# Designing a minibinder for a lipocalin-like domain-containing protein from Myroides marinus

Target sequence: MKEALKKIRSLSLALLLITTFSCTSDKETNMQIDTPLEINSINIQKKWRVTYFEFTKDCSKANRSKYQVSLIDINLDSSRYNAIDQYWLNKDSGSWSLNGDIVELISDSIATPLRFKIKRLLRNEMELEVLDHPDLLAVELVLRR

Starting binder: MKVDLTNKDGEVFEVLLMDEEGDELSPEVREALKEFAQRKVNEEDLELGLYPVEVDGVEYFARIRPKRQN

Modelled complex:
């Protein structure tokens, strides 16, 4: 009898812990801070900085070094992008579009468009797969202010 | 060369240490760049990206990005 009552009381404590699982839901809310954002034009119209490159097997040592020793900032507004490499002092601008999760940059100067698939979009970061590029498989961007 | 550095607040950063050509760095240069990067990640106003660093008159680089567990 007393052991059954203690077991029932322990189950009541478990129910209270289930209520404090709303605090566990707060843990899930903390994980939601890193939850991907909806992929849409508004959420990617930001000032970005390239912080990471993933290279193809065919990317030469010289080209890898050129990318790694770069400081590329890309600003996307409603229809235009502006990119500046602050180390090599190169600039590029053009139009951009988003179709589903595919971003296309069409340079005013360079005939070949750049295409990216958004793999992950966070509040402060964007992970891009680079499509059909001889040197790059992926890049990662961080929000710049 | 790639190293993971932790700042004073427990945040982890991936740091790439290199020269312009991507050559192997001497142990002395690696340590100097690592020390510079450690100070950088501890800064309150850290800017991510590329940092040129001069060691004994020669230019090297540290590239800093956040490292997250997914």
């Amino acid at each position: 009898m007393k052991e059954a009552l203690k077991k029932i009381r322990s189950l009541s404590l478990a129910l209270l812990l289930i209520t404090t699982f709303s605090c566990t839901s707060d843990k899930e809310t903390n994980m939601q801070i890193d939850t991907p954002l909806e992929i849409n034009s508004i959420n990617i119209q930001k000032k970005w900085r390239v912080t990471y490159f993933e290279f193809t097997k065919d990317c030469s040592k010289a080209n890898r070094s050129k990318y790694q020793v770069s400081l590329i900032d890309i600003n996307l507004d409603s229809s235009r992008y502006n990119a500046i490499d602050q180390y090599w002092l190169n600039k590029d601008s053009g139009s951009w579009s988003l179709n589903g999760d595919i971003v296309e940059l069409i340079s005013d100067s360079i005939a070949t468009p750049l295409r990216f698939k958004i793999k992950r979009l966070l509040r402060n970061e964007m992970e891009l797969e680079v499509l059909d590029h001889p040197d790059l498989l992926a890049v990662e961007l961080v929000l710049r202010r | 060369m790639k190293v993971d550095l932790t700042n004073k607040d427990g945040e982890v950063f991936e740091v790439l240490l290199m020269d312009e050509e991507g050559d192997e760095l001497s142990p002395e240069v690696r340590e100097a760049l690592k020390e510079f990067a450690q100070r950088k990640v501890n800064e309150e106003d850290l800017e991510l990206g590329l940092y040129p660093v001069e060691v004994d008159g020669v230019e090297y680089f540290a590239r800093i990005r956040p490292k997250r567990q997914n």

All structures and rankings here come from computer prediction, with nothing measured experimentally.

## L16V and R68Q

Q: The starting binder is the first baseline. How does a mutant with L16V in strand 2 and R68Q in a loop compare?

A: It ranks far lower, with no reliable pose. In the baseline, L16 rests against target Q68, while the binder's R68 only grazes target E125. Shorter valine may lose that packing, but the substitutions cannot be separated.

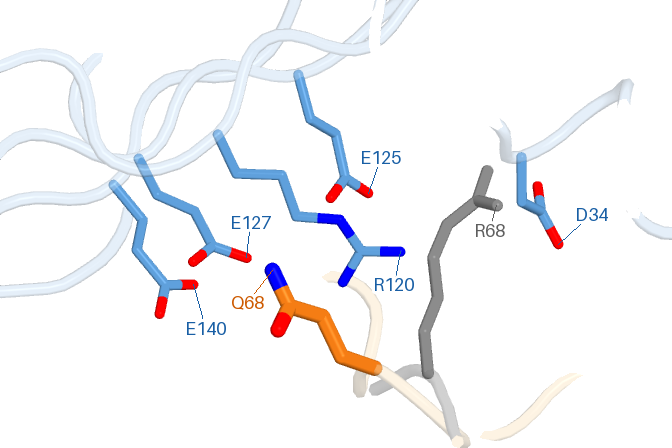
R68Q near target R120, E125, E127 and E140, with the old side chain gray, the new one orange and target residues blue. The close-ups each come from a single predicted structure, whose polar contacts are dashed; the text follows the consensus of the predictions, so the two can differ.

## E20W and R63M

Q: What follows from E20W in a loop and R63M in strand 4?

A: Predicted binding is far weaker, and the model cannot place the binder confidently. Baseline E20 lies against target W88, and R63 hydrogen-bonds to the backbone of target V50, Q68 and S70. Tryptophan adds bulk and methionine cannot donate those bonds; which matters is unclear.

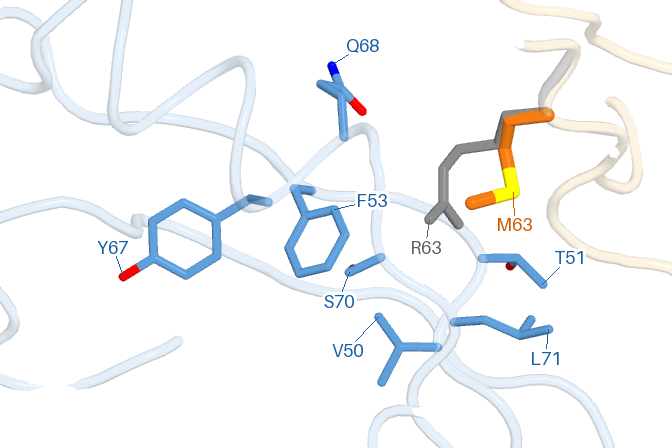
R63M with target V50, Q68 and S70.

## L16M and F61M

Q: How do the strand substitutions L16M and F61M fare?

A: The mutant ranks far worse, without a dependable pose. Baseline L16 contacts target Q68, and F61 sits against target V69 and Y87. Flexible methionines may fit these surfaces less snugly than a branched chain and a rigid ring.

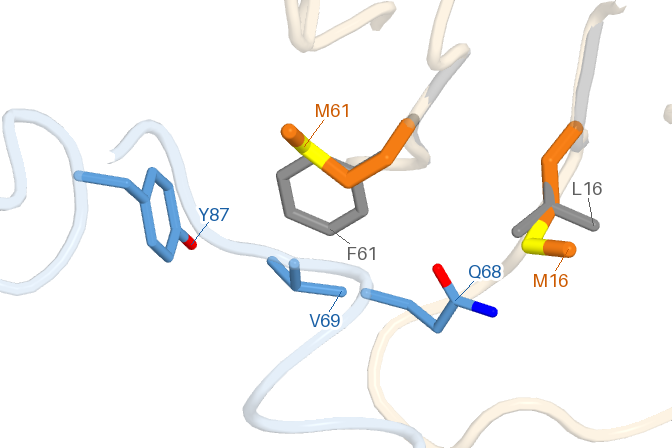
F61M and L16M with target Q68, V69 and Y87.

## L48Y and R63V

Q: What about L48Y in a loop with R63V in strand 4?

A: This mutant ranks higher and becomes the baseline. Like leucine, Y48 packs against target V142 and hydrogen-bonds through its backbone to target R49. V63 gives up arginine's hydrogen bonds, only brushing target T51 and Q68. Binder M18 gains contact with target S65, while binder E59 loses its bond to target Y87. The ring may cover more surface and valine suits a strand, but neither can be credited alone.

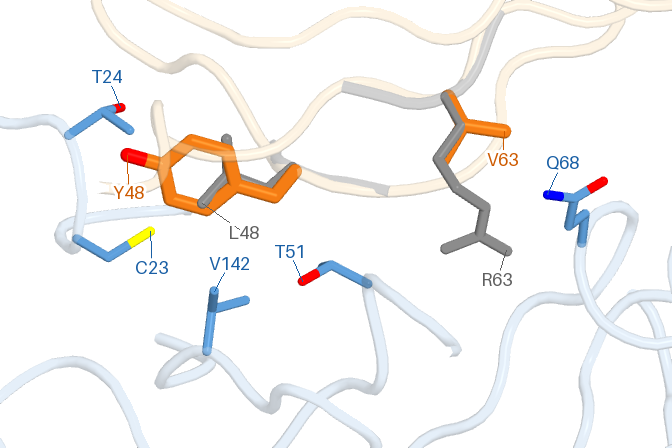
L48Y and R63V with target T51, Q68 and V142.

## E21Q and E47Q

Q: What happens when E21Q and E47Q neutralize loop charges?

A: The rank is about the same, so the baseline stays. Q21 keeps the backbone hydrogen bond to target S65, which needs no charge. Salt bridges from binder E47 to target R49 and binder R68 to target E127 disappear, suggesting neither is essential.

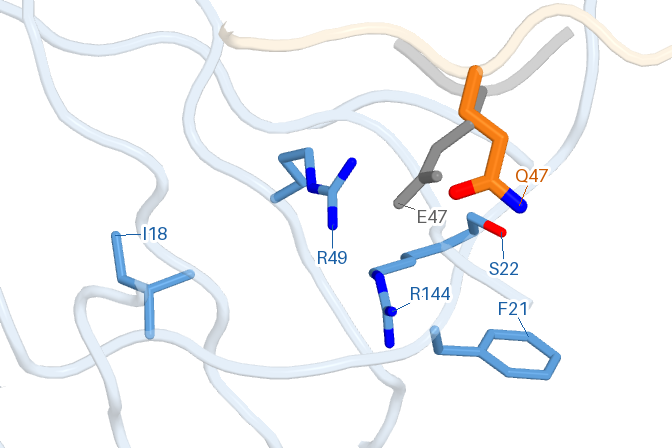
E47Q with target R49 and R144.

## D19H and E20R

Q: How does the binder respond to the loop substitutions D19H and E20R?

A: It ranks far lower. H19 loses aspartate's light touch on target V69, and R20 trades packing on target W88 for a hydrogen bond to target Y87. Binder M18, E21 and G22 all lose their contacts with target S65, so the loop has probably been disturbed.

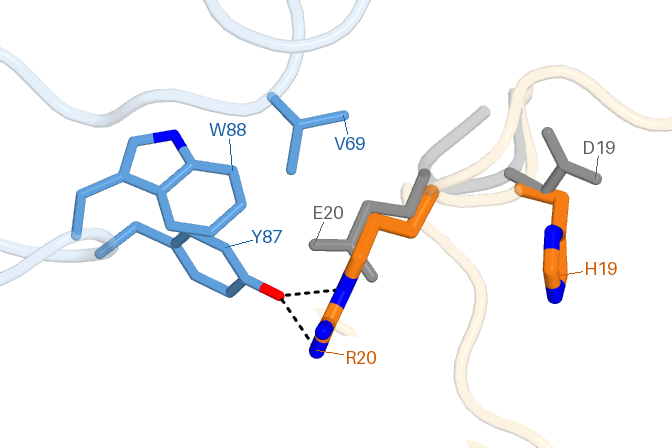
E20R and D19H with target V69, Y87 and W88.

## E21W and L50A

Q: Where does a mutant with E21W in a loop and L50A in strand 3 rank?

A: Far below the baseline. L50 nestles among target V69, S70, L71 and Y87, whereas alanine reaches only V69, probably leaving a gap. W21 loses the backbone bond to target S65, and binder D23 loses its salt bridge to target K61. New contacts elsewhere do not compensate.

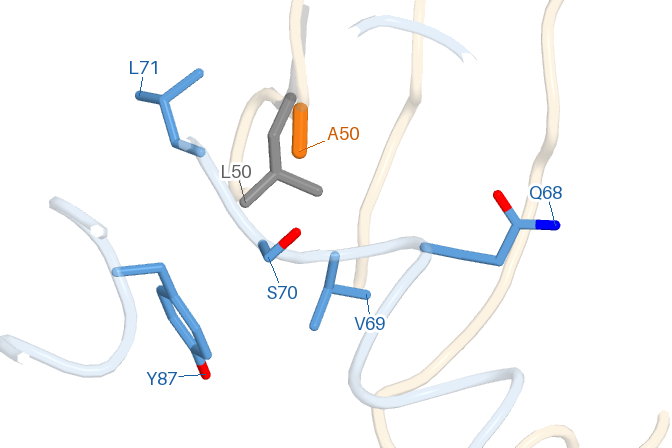
L50A with target V69, S70, L71 and Y87.

## E47Y and L50V

Q: How does L50V perform alongside the loop substitution E47Y?

A: Predicted binding is weaker. Y47 exchanges the salt bridge to target R49 for packing on target V142 and a hydrogen bond to target L143's backbone. V50, like alanine, retains only target V69, suggesting that this patch needs leucine's reach.

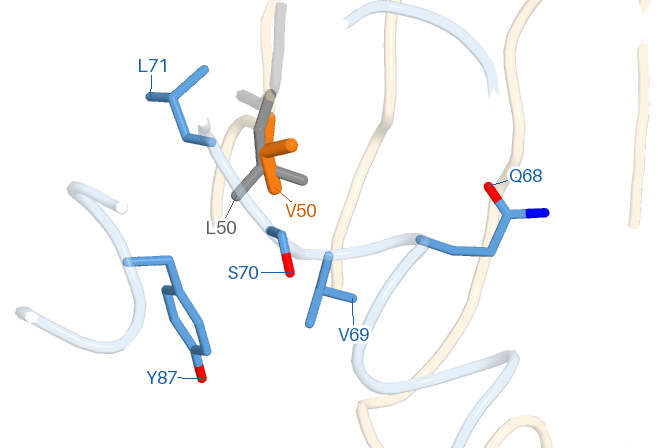
L50V with target V69, S70, L71 and Y87.

## M18V, G22D and E47D

Q: What comes of M18V in strand 2 with G22D and E47D in loops?

A: The mutant ranks far worse, and its pose shifts. M18 spans target S65, Q68 and V69, but valine just skims V69. D22 loses glycine's backbone bond to target S65, perhaps because the loop needs glycine's flexibility. Salt bridges from position 47 to target R49 and binder D23 to target K61 also go.

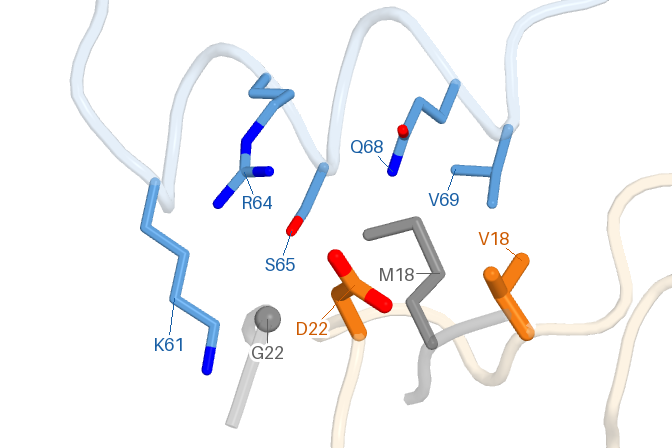
M18V and G22D with target K61, S65, Q68 and V69.

## D9T, E20A and R68K

Q: What is the effect of D9T, E20A and R68K, all in loops?

A: Predicted binding is essentially unchanged, and the baseline stands. Position 9 makes no lasting contact either way. K68 preserves arginine's salt bridges to target E127 and E140, so either positive residue seems to serve. A20 loses contact with target W88, possibly offset as the pose shifts and binder P52 and E59 engage target Y87.

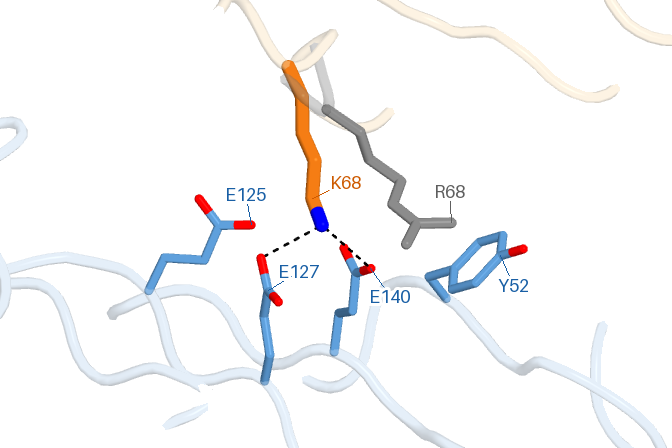
R68K with target Y52, E125, E127 and E140.

## E47A, L50D and F61M

Q: How do E47A and the strand substitutions L50D and F61M fare together?

A: They rank far lower, with no trustworthy pose. Alanine cannot keep the salt bridge to target R49, but that already appeared expendable. More likely culprits are aspartate's charge and the loss of F61's ring, both facing the hydrophobic patch at target V69 and Y87.

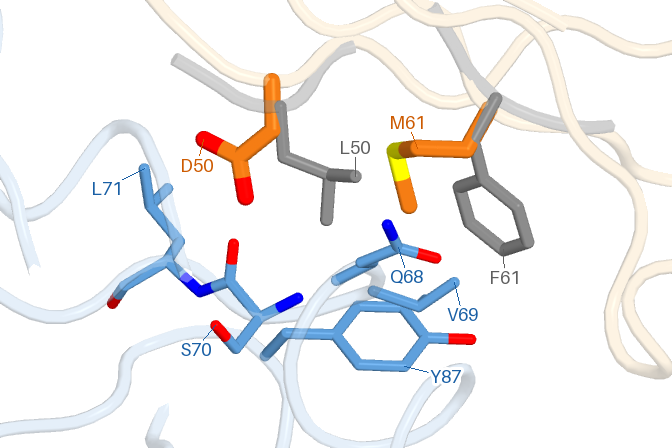
L50D and F61M with target V69, S70, L71 and Y87.

## L46Y and Y48K

Q: What do the neighboring loop substitutions L46Y and Y48K do?

A: The mutant ranks worse. Position 46 makes no steady contact before or after, and K48 keeps tyrosine's backbone bond to target R49 and packing on target V142. The contacts do not explain the drop.

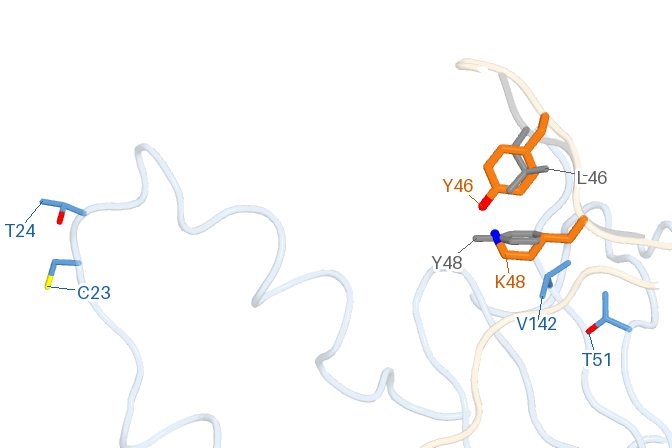
Y48K and L46Y with target T51 and V142.

## L16F, E20P and R65Q

Q: How does E20P in a loop combine with L16F and R65Q in strands?

A: Predicted binding is far weaker, and the pose is uncertain. In the baseline, L16 contacts target Q68, E20 meets target W88, and R65 lies along target T51 and Y52. A bulky ring, a constrained backbone or a shorter neutral chain could each upset the fit.

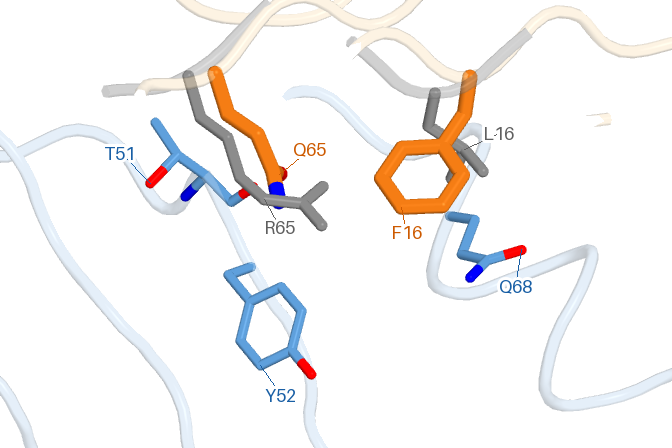
R65Q and L16F with target T51, Y52 and Q68.

## R65K and R68L

Q: What results from R65K in strand 4 and R68L in the following loop?

A: The rank is lower. K65 still lies on target T51 and Y52 and adds a salt bridge to target E140. Uncharged L68, however, loses arginine's bridges to target E127 and E140 and hardly meets that acidic patch, which plausibly explains the decline.

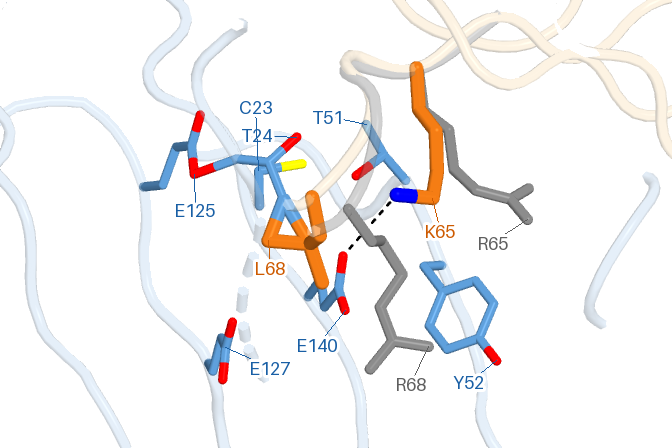
R68L and R65K with target T51, Y52, E127 and E140.

## R65E and R68I

Q: And if those positions take R65E and R68I?

A: The mutant ranks far lower and cannot be reliably positioned. Isoleucine cannot form R68's salt bridges to target E127 and E140. Glutamate replaces the arginine lying on target T51 and Y52, and may be repelled by the nearby acids.

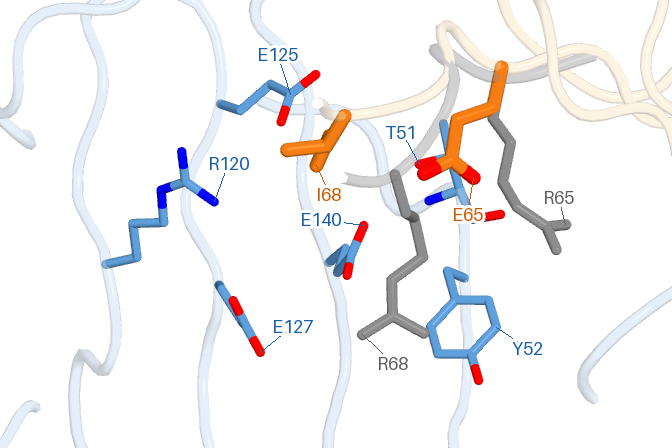
R65E and R68I with target T51, Y52, E127 and E140.

## D19N, L46K and E47P

Q: How does a mutant with the loop substitutions D19N, L46K and E47P compare?

A: Predicted binding is stronger, making it the new baseline. N19 grazes target V69 as aspartate does, and neither K46 nor P47 holds a steady contact. Salt bridges from position 47 to target R49 and binder R68 to target E127 vanish. The contacts leave the gain unexplained, though proline might stiffen the loop beside binder Y48.

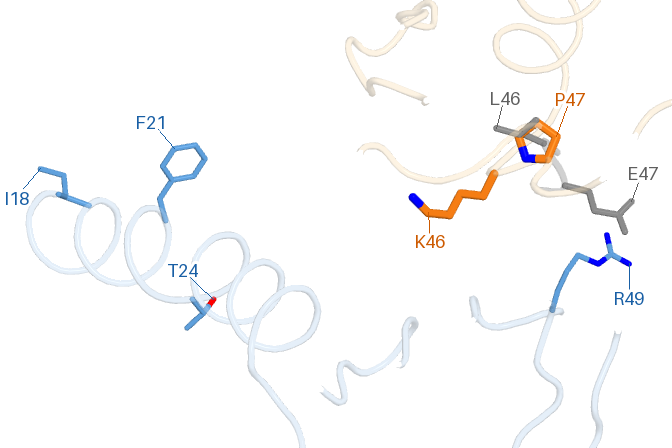
E47P and L46K with target F21, T24 and R49.

## What the predictions favor

The best design carries D19N, L46K, E47P, L48Y and R63V. It ranks far above the start and has a confidently modelled interface.

Final binder: MKVDLTNKDGEVFEVLLMNEEGDELSPEVREALKEFAQRKVNEEDKPYGLYPVEVDGVEYFAVIRPKRQN

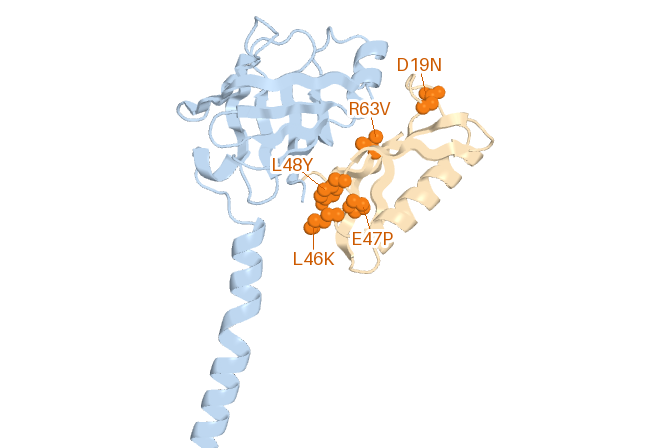
The final complex, with the target pale blue, the binder pale orange and side chains that differ from the start as orange spheres.

Every mutant combines substitutions, so preferences at single positions are inferences. The predictions favor large hydrophobic side chains, binder L50 and F61, over target V69 and Y87, with binder L16 and M18 against target Q68. Binder Y48 and P66 cover target V142, and backbone hydrogen bonds link binder Y48 to target R49 and binder E21 to target S65.

Near target Y52 and E140, the predictions favor long, positive side chains at binder positions 65 and 68, where lysine appears acceptable at 68. Binder position 47 needs no salt bridge, and position 63 can be a small valine.

They disfavor shortening or charging binder L50, replacing L16 or F61, shortening M18, disturbing the loop that meets target S65, and removing positive charge beside the target's acidic patch.